Minibinder mutations against CCDC22

The starting design is a minibinder of 93 residues and three helices that lies along a helical surface of its target, the coiled-coil domain-containing protein CCDC22 from asterids (possibly just one domain of it). All structures and outcomes described here are model predictions, and none comes from an experiment.

Target sequence: MQVLTSPIIYLREALRKPLEDKKRSLEEVLRATKPQAQIKLQKLKEIEREIQSILTESDRREEELSQLSTELEKQPKLPSRSSYIERIKEITKNSRKQDVDIERIVKETRELQLESNSIQERLHRTYAVVDETVFREGKKDPVGRKAHKLLTSIHESFAQMSEQILATDRARRELADHEAKLAAMASRKVNVDKLQADLDAIRKDNDLLQQRLHNI

Starting design: MRDFRELLRLLRSAGPSQAPLVDAIMIVMRAYYELYRVGDGFAEIFQKFLRNLESRGFDSERLRRAKKIVKRAADIAEPLEDDFREFEEFEEA

In silico complex, binder last:
Amino acid sequence: MQVLTSPIIYLREALRKPLEDKKRSLEEVLRATKPQAQIKLQKLKEIEREIQSILTESDRREEELSQLSTELEKQPKLPSRSSYIERIKEITKNSRKQDVDIERIVKETRELQLESNSIQERLHRTYAVVDETVFREGKKDPVGRKAHKLLTSIHESFAQMSEQILATDRARRELADHEAKLAAMASRKVNVDKLQADLDAIRKDNDLLQQRLHNI
Amino acid sequence: MRDFRELLRLLRSAGPSQAPLVDAIMIVMRAYYELYRVGDGFAEIFQKFLRNLESRGFDSERLRRAKKIVKRAADIAEPLEDDFREFEEFEEA
């Protein structure tokens, strides 16, 4: 529903709003803009590659940390009970805050995906109609022909940008999935720490009860 | 985007007899502007996500490199902001 009504509305607005005239040469401005748009697209691709590199290195580093953690667990560790409880409280508080932030990021991403889909559908339908109109009018004078050439060039550049936006969002989703795996691993570690604390408390109670029975 | 600015300048110089053509082109240019804004929004989300990773203890050279990449992308976008500000001003007139 929302996606399909936008081009019709924009076409009616375009026909009702005659725009100001101003004859200006745009060739120099557009020439400078086109290289900068391509630089921006290239930098987006670089960001995507770097995100993938970060994910790969994070996986390797996590495996190294897991191996070191396993070696460390072979040695008995008995931190103070109050220090242990304080650490668990802080880790739990930080994890809850991070979960709220992740939910907000996911919601914002979904909203941008819906907006992107709506815009791209409007652009697809609107461009086809406008391109034909500008081509027909362009046969009548040199200004119209120049406008058509510019519109075609702009459309090609933004089609490439649209593909890069999709690729960037794909990379973001992969990074979010990697983060979810790390969060699950951290949650398991907190659960193990909780179980150990409960076990220690039970042993303390049992020792006290055994002392009572022995003294009687 | 050089072609975008040139087209915008050409539309400013159009006469009243060309108004329906100008209006039609403006609809497409508006869609391009909106697509650019969505791309900027995705860049903001990447930055928020990287900060979230940092708060979870990802304080590494990888995270610092990712921050630099996002900053470079923002620096490249700066010249395009003028192009789209000019579009907004033209649309309001």

The binder's first helix rests D3, F4, E6, L7 and L10 against the target stretch from V143 to I154. Its long second helix supplies most of the interface, with V28, Y32, L35, F42 and F46 meeting target residues such as Y127, L123, F158, I165 and T168. The third helix reaches target F158 through F84. Each mutant is made from the best design so far, called the incumbent, and compared with it. Mutations always refer to the binder.

E6D shortens a glutamate in the first helix that lies against target L150 and forms a salt bridge with target K146. The mutant is about as likely to bind, by the model, and is not kept. In a shifted pose, D6 still meets L150 but no longer reaches the lysine, which suggests that this salt bridge is dispensable.

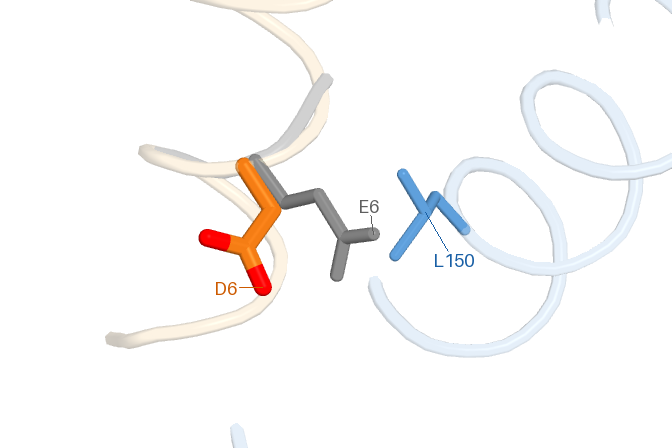
E6D beside target L150, with the old binder laid onto the new pose, the old side chain in gray, the new one in orange and target residues in blue. Dashes in these pictures mark polar contacts in a single prediction; the description keeps to bonds found in a majority of the models.

S13P+L21Q+R56L+I76L changes two residues without lasting target contacts, S13 and I76, and two at the interface. L21 sits against target V134 and E137, while R56 hydrogen-bonds to target Q98 and pairs with target D99. The combination is expected to hurt badly and is dropped. The model cannot place this binder reliably, so there are no new contacts to read. Proline may disrupt the first helix, glutamine weakens a hydrophobic contact, and leucine cannot make arginine's polar bonds, but none of these can be singled out.

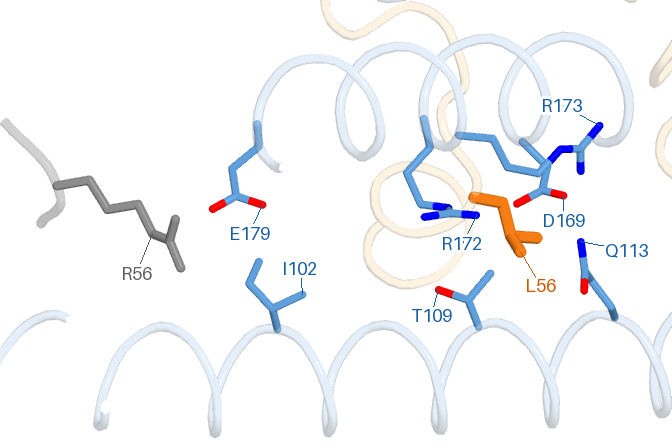
R56L, with the mutant laid onto the earlier design's pose and target residues including I102, R172 and E179 drawn.

R9H+I27L replaces an arginine that has no regular target partner and a second-helix isoleucine that leans on target T126. No real change is predicted, so the incumbent stays. The binder repositions, with H9 still free and L27 only brushing T126. A close fit at that threonine seems to matter little.

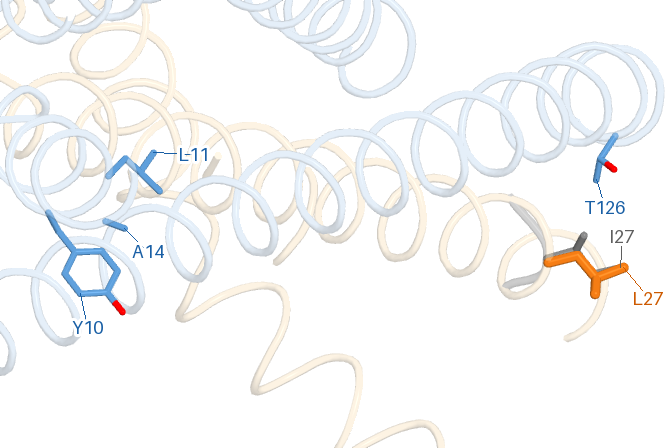
I27L with target T126, Y10, L11 and A14.

S13V+I76T alters positions in the first and third helices, neither of which engages the target consistently. By the model, binding is no more or less likely, and the pair is set aside. V13 stays clear of the target. In a changed pose, T76 grazes target Q36 and K43 and binder R62 meets target S53, all far in sequence from the original site and of no evident benefit.

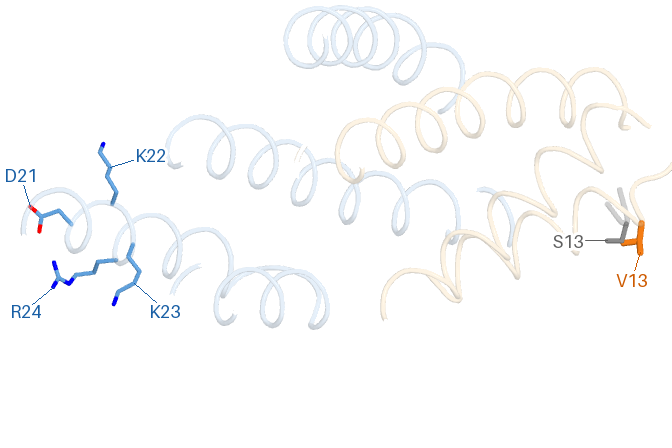
S13V with target D21, K22, K23 and R24.

L8V+L10D changes two first-helix leucines. L8 is away from the interface, whereas L10 nestles against target V143, K146 and A147. This mutant is less likely to bind, by the model, and is discarded. V8 remains out of contact and D10 only skims V143. The binder moves and gains some hydrophobic contacts, but its M1, D3 and F4 lose their respective holds on target S157, S153 and I154. A charge facing the nonpolar valine and alanine is the likelier cause, though L8V may also unsettle the helix.

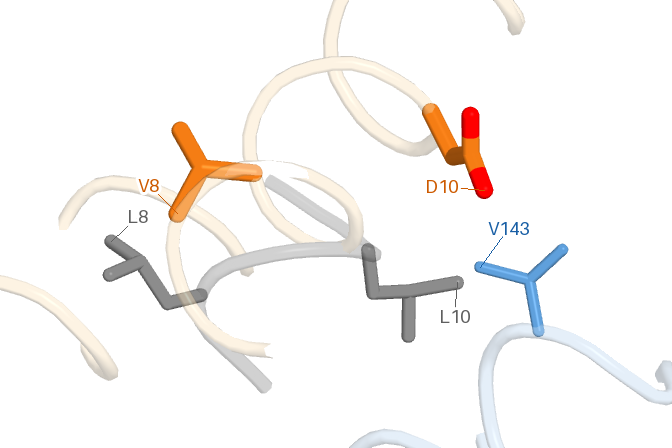
L10D and L8V with target V143, the old binder laid onto the new pose.

R2I puts a hydrophobic side chain near the binder's N-terminus, where the arginine has no stable contact with the target. It is expected neither to help nor to hurt and is not carried forward. The pose moves, but I2 finds no partner either, which probably explains the indifference.

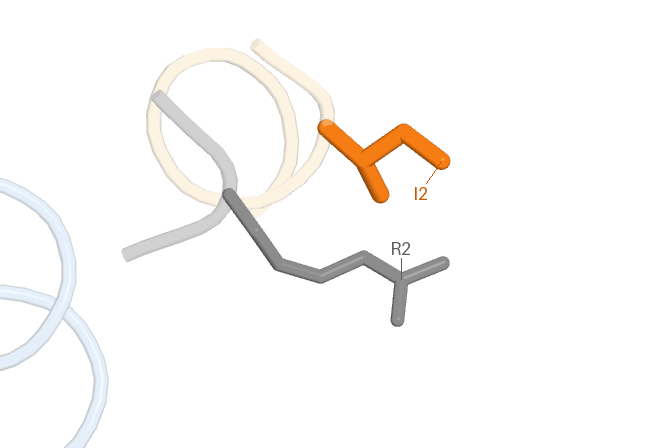
R2I, with the old binder laid onto the new pose and no target residue close enough to draw.

D23L+V38A falls in the second helix, where D23 makes no sustained target contact and V38 fits against target E115 and S116. The model makes this mutant far less likely to bind, and the incumbent stands. L23 gains nothing, A38 hardly reaches S116, and the altered pose brings binder R9 close to the like-charged target K146. Lost bulk at position 38 plausibly loosens the middle of the interface, but the change from a charge to leucine at 23 could share the blame.

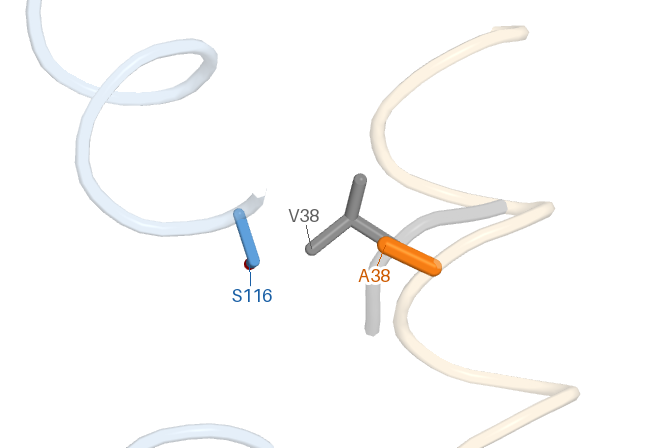
V38A with target S116, the old binder laid onto the new pose.

R65K exchanges one positive residue for another at a third-helix position with no settled target partner. Predicted binding is essentially unchanged, and the arginine is retained. K65 is also unengaged, as might be expected of so conservative a swap. The binder does resettle, bringing its F58 against target L175 and H178, without apparent gain.

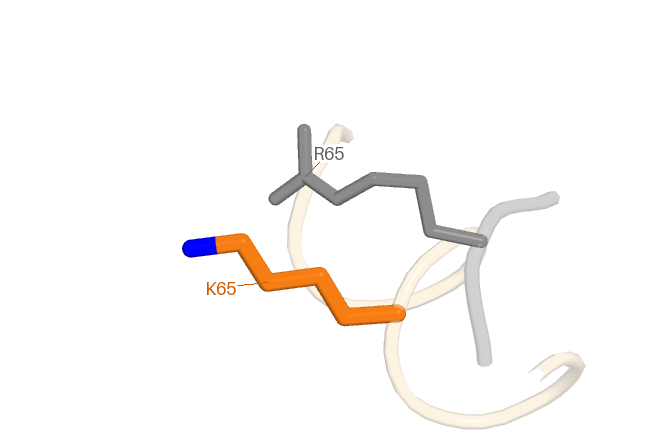
R65K, with the old binder laid onto the new pose and no target residue within drawing range.

R72K+I76M changes neighboring turns of the third helix, where neither old residue holds on to the target. The pair is expected to help and becomes the incumbent. In the new pose K72 lies along target Q164, M76 reaches target Q160, M161 and Q164, and binder I69 comes against target T168. Recruiting this face of the third helix probably accounts for the gain. Long, flexible methionine may reach a surface that isoleucine and threonine miss, although its effect cannot be separated from the lysine's.

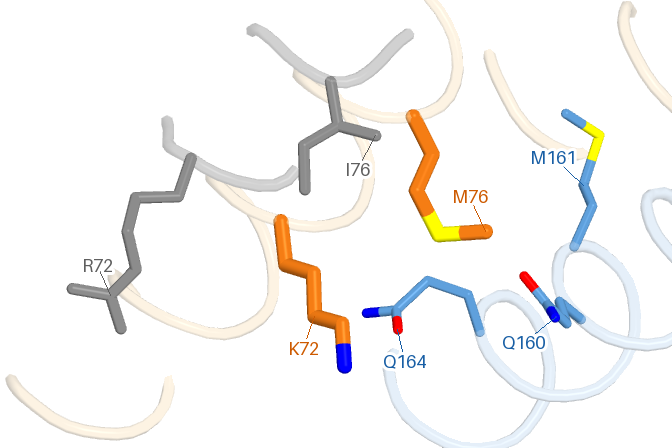
I76M and R72K with target Q160, M161 and Q164, the old binder laid onto the new pose.

A73L enlarges a third-helix alanine that only just reaches target Q164 and T168. The mutant is more likely to bind, by the model, and takes over as incumbent, keeping K72 and M76. L73 sits firmly against target Q164, I165 and T168. Binder F42 gives up target Q113 and gains T168 and R172, while a few other second-helix contacts lapse. Since this is a single mutation, the credit belongs to the leucine, which likely fills space that alanine leaves empty.

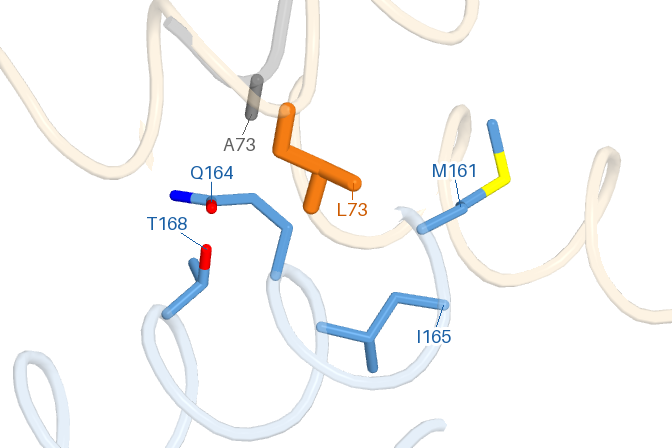
A73L among target M161, Q164, I165 and T168.

F49Y+S55Q lies late in the second helix. In the incumbent, F49 contacts target I102, I105 and L175, and S55 has no persistent partner. The predicted effect is neutral, so neither mutation is adopted. Y49 keeps I105 and L175, loses I102 and hydrogen-bonds to target E179, which also pairs with binder R56. Q55 stays free. The new polar bonds may merely offset lost hydrophobic contact.

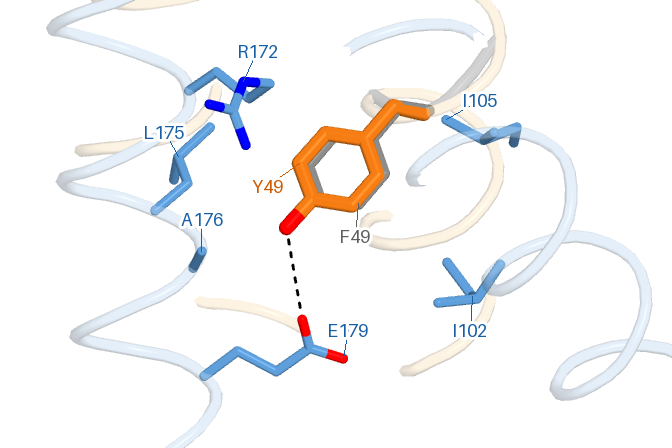
F49Y with target I102, I105, L175 and E179 among the residues drawn.

I25L+V28I+F46Y+L50Y spans much of the second helix. On the target, I25 touches V134, V28 touches T126, Y127 and V130, F46 touches T168, A171 and R172, and L50 grazes L175. The model sees little difference in the likelihood of binding, and the incumbent remains. L25 keeps the same partner, I28 adds target L123 and L151, Y46 hydrogen-bonds to target D169, and Y50 settles on L175. Binder I27, A31 and F42 lose contacts in return, so the added bulk may redistribute the packing without improving it.

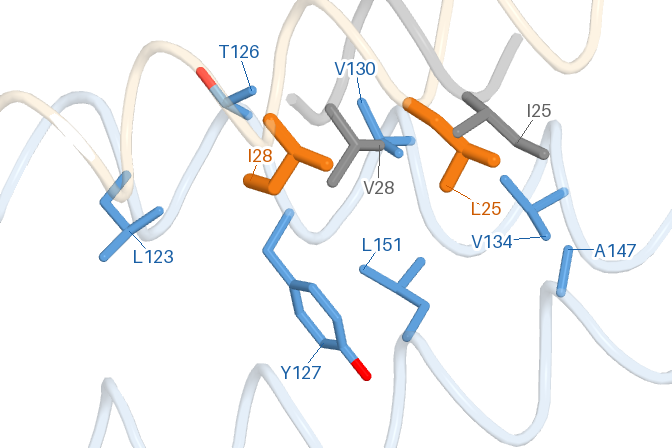
V28I and I25L with target residues including L123, Y127, V130, V134 and L151.

F49Y on its own adds a hydroxyl to the ring that contacts target I102, I105 and L175. It is expected to make no appreciable difference, and the mutant is not kept. The binder shifts, and Y49 again trades I102 for a hydrogen bond to target E179. That bond evidently brings no net advantage in this setting.

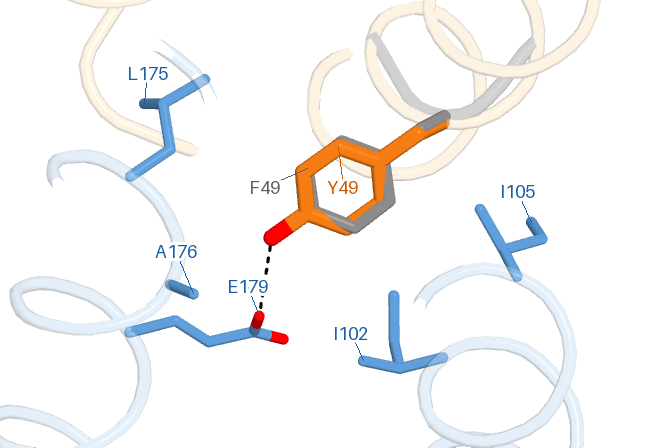
F49Y with target I102, I105, L175, A176 and E179, the old binder laid onto the new pose.

A31E+I45N+F49Y+I69L touches both the second and third helices. A31 rests on target L123, I45 on target I105 and T109, and F49 on target I102, I105 and L175. I69 meets target A167 and T168 and has a backbone hydrogen bond with target Q164. Together the mutations are expected to help, and all four enter the incumbent.

E31 extends across target R122, L123 and T126 and takes over the salt bridge to R122 from binder E34, which ends up near the like-charged target E115. N45 hydrogen-bonds to target E108. Y49 lies against target I102 and V106 and bonds to E179, while L69 adds a backbone hydrogen bond with T168. Better pairing with the target's polar groups is a plausible explanation. Because F49Y alone is neutral, the gain probably needs at least one of the other mutations, but none of them is isolated.

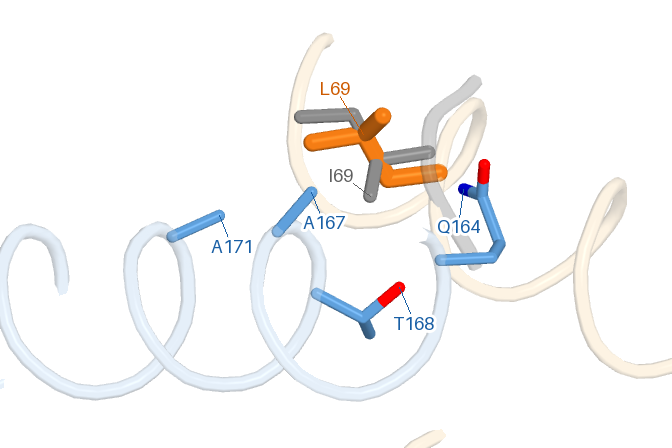
I69L with target Q164, A167, T168 and A171.

L53R places a positive charge on a second-helix position where leucine contacts target L175 and E179. Binding is about equally likely, by the model, so the leucine stays. R53 forms a salt bridge with E179 but leaves L175, apparently an even exchange of hydrophobic contact for charge pairing.

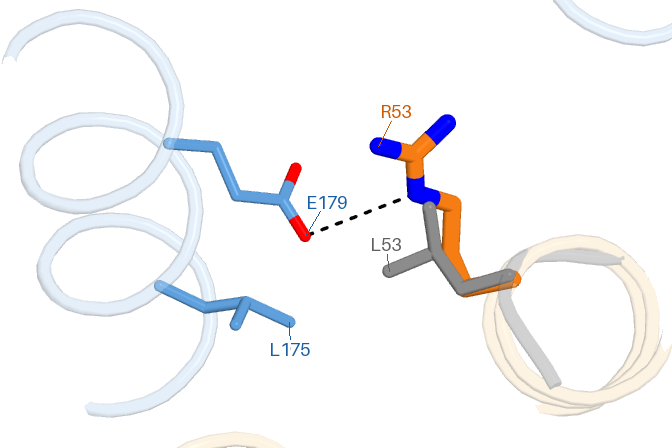
L53R beside target L175 and E179.

D3Y replaces a first-helix aspartate that touches target L150 and I154 and hydrogen-bonds to target S153. The mutation is expected to leave binding much as it is and is not taken up. Y3 covers the same residues without the hydrogen bond, so the ring's larger surface may simply compensate for it.

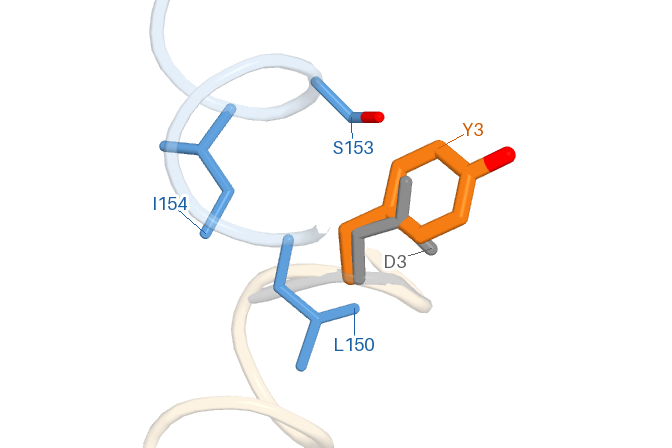
D3Y with target L150, S153 and I154.

The best design overall is A31E+I45N+F49Y+I69L+R72K+A73L+I76M. By the model it is far more likely to bind than the starting design, and its interface is predicted with confidence.

Final design: MRDFRELLRLLRSAGPSQAPLVDAIMIVMREYYELYRVGDGFAENFQKYLRNLESRGFDSERLRRAKKLVKKLADMAEPLEDDFREFEEFEEA

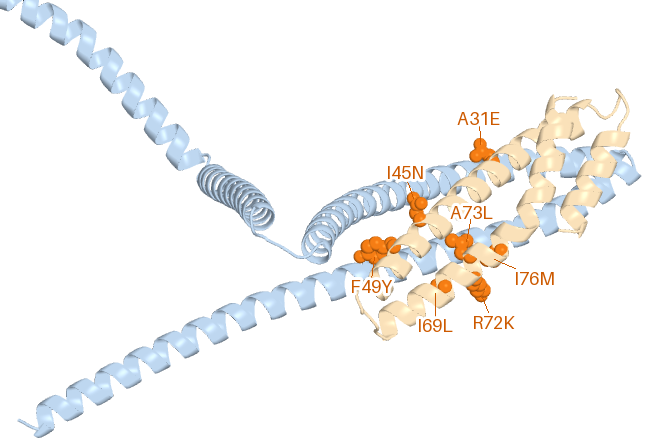
The whole final complex, with the target in pale blue, the binder in pale orange and side chains that differ from the start as orange spheres.

The predictions favor a binder that engages this target with all three helices. The clearest preference is for leucine over alanine at binder position 73, against target Q164 and I165. Beside it, the long side chains of K72 and M76 are favored as a pair for covering target Q160, M161 and Q164. Binder L7, Y32, L35 and F42 provide a largely hydrophobic base from target A147 to R172 in both the starting and final models, though no mutant tests them. Along the second helix, the favored combination offers an acid at 31 to target R122 and hydrogen-bond donors at 45 and 49 to target E108 and E179, with support only as a group that includes L69.

The predictions also favor keeping hydrophobic bulk at binder positions 10 and 38, and caution against a charge at 10, proline at 13, a polar residue at 21 or removing the charges at 23 and 56. Each warning comes from a mutant with several changes and is therefore tentative. Positions 3, 6 and 53 tolerate the alternatives tried, and an added hydrogen bond or salt bridge is expected to offer little when it costs an existing hydrophobic contact.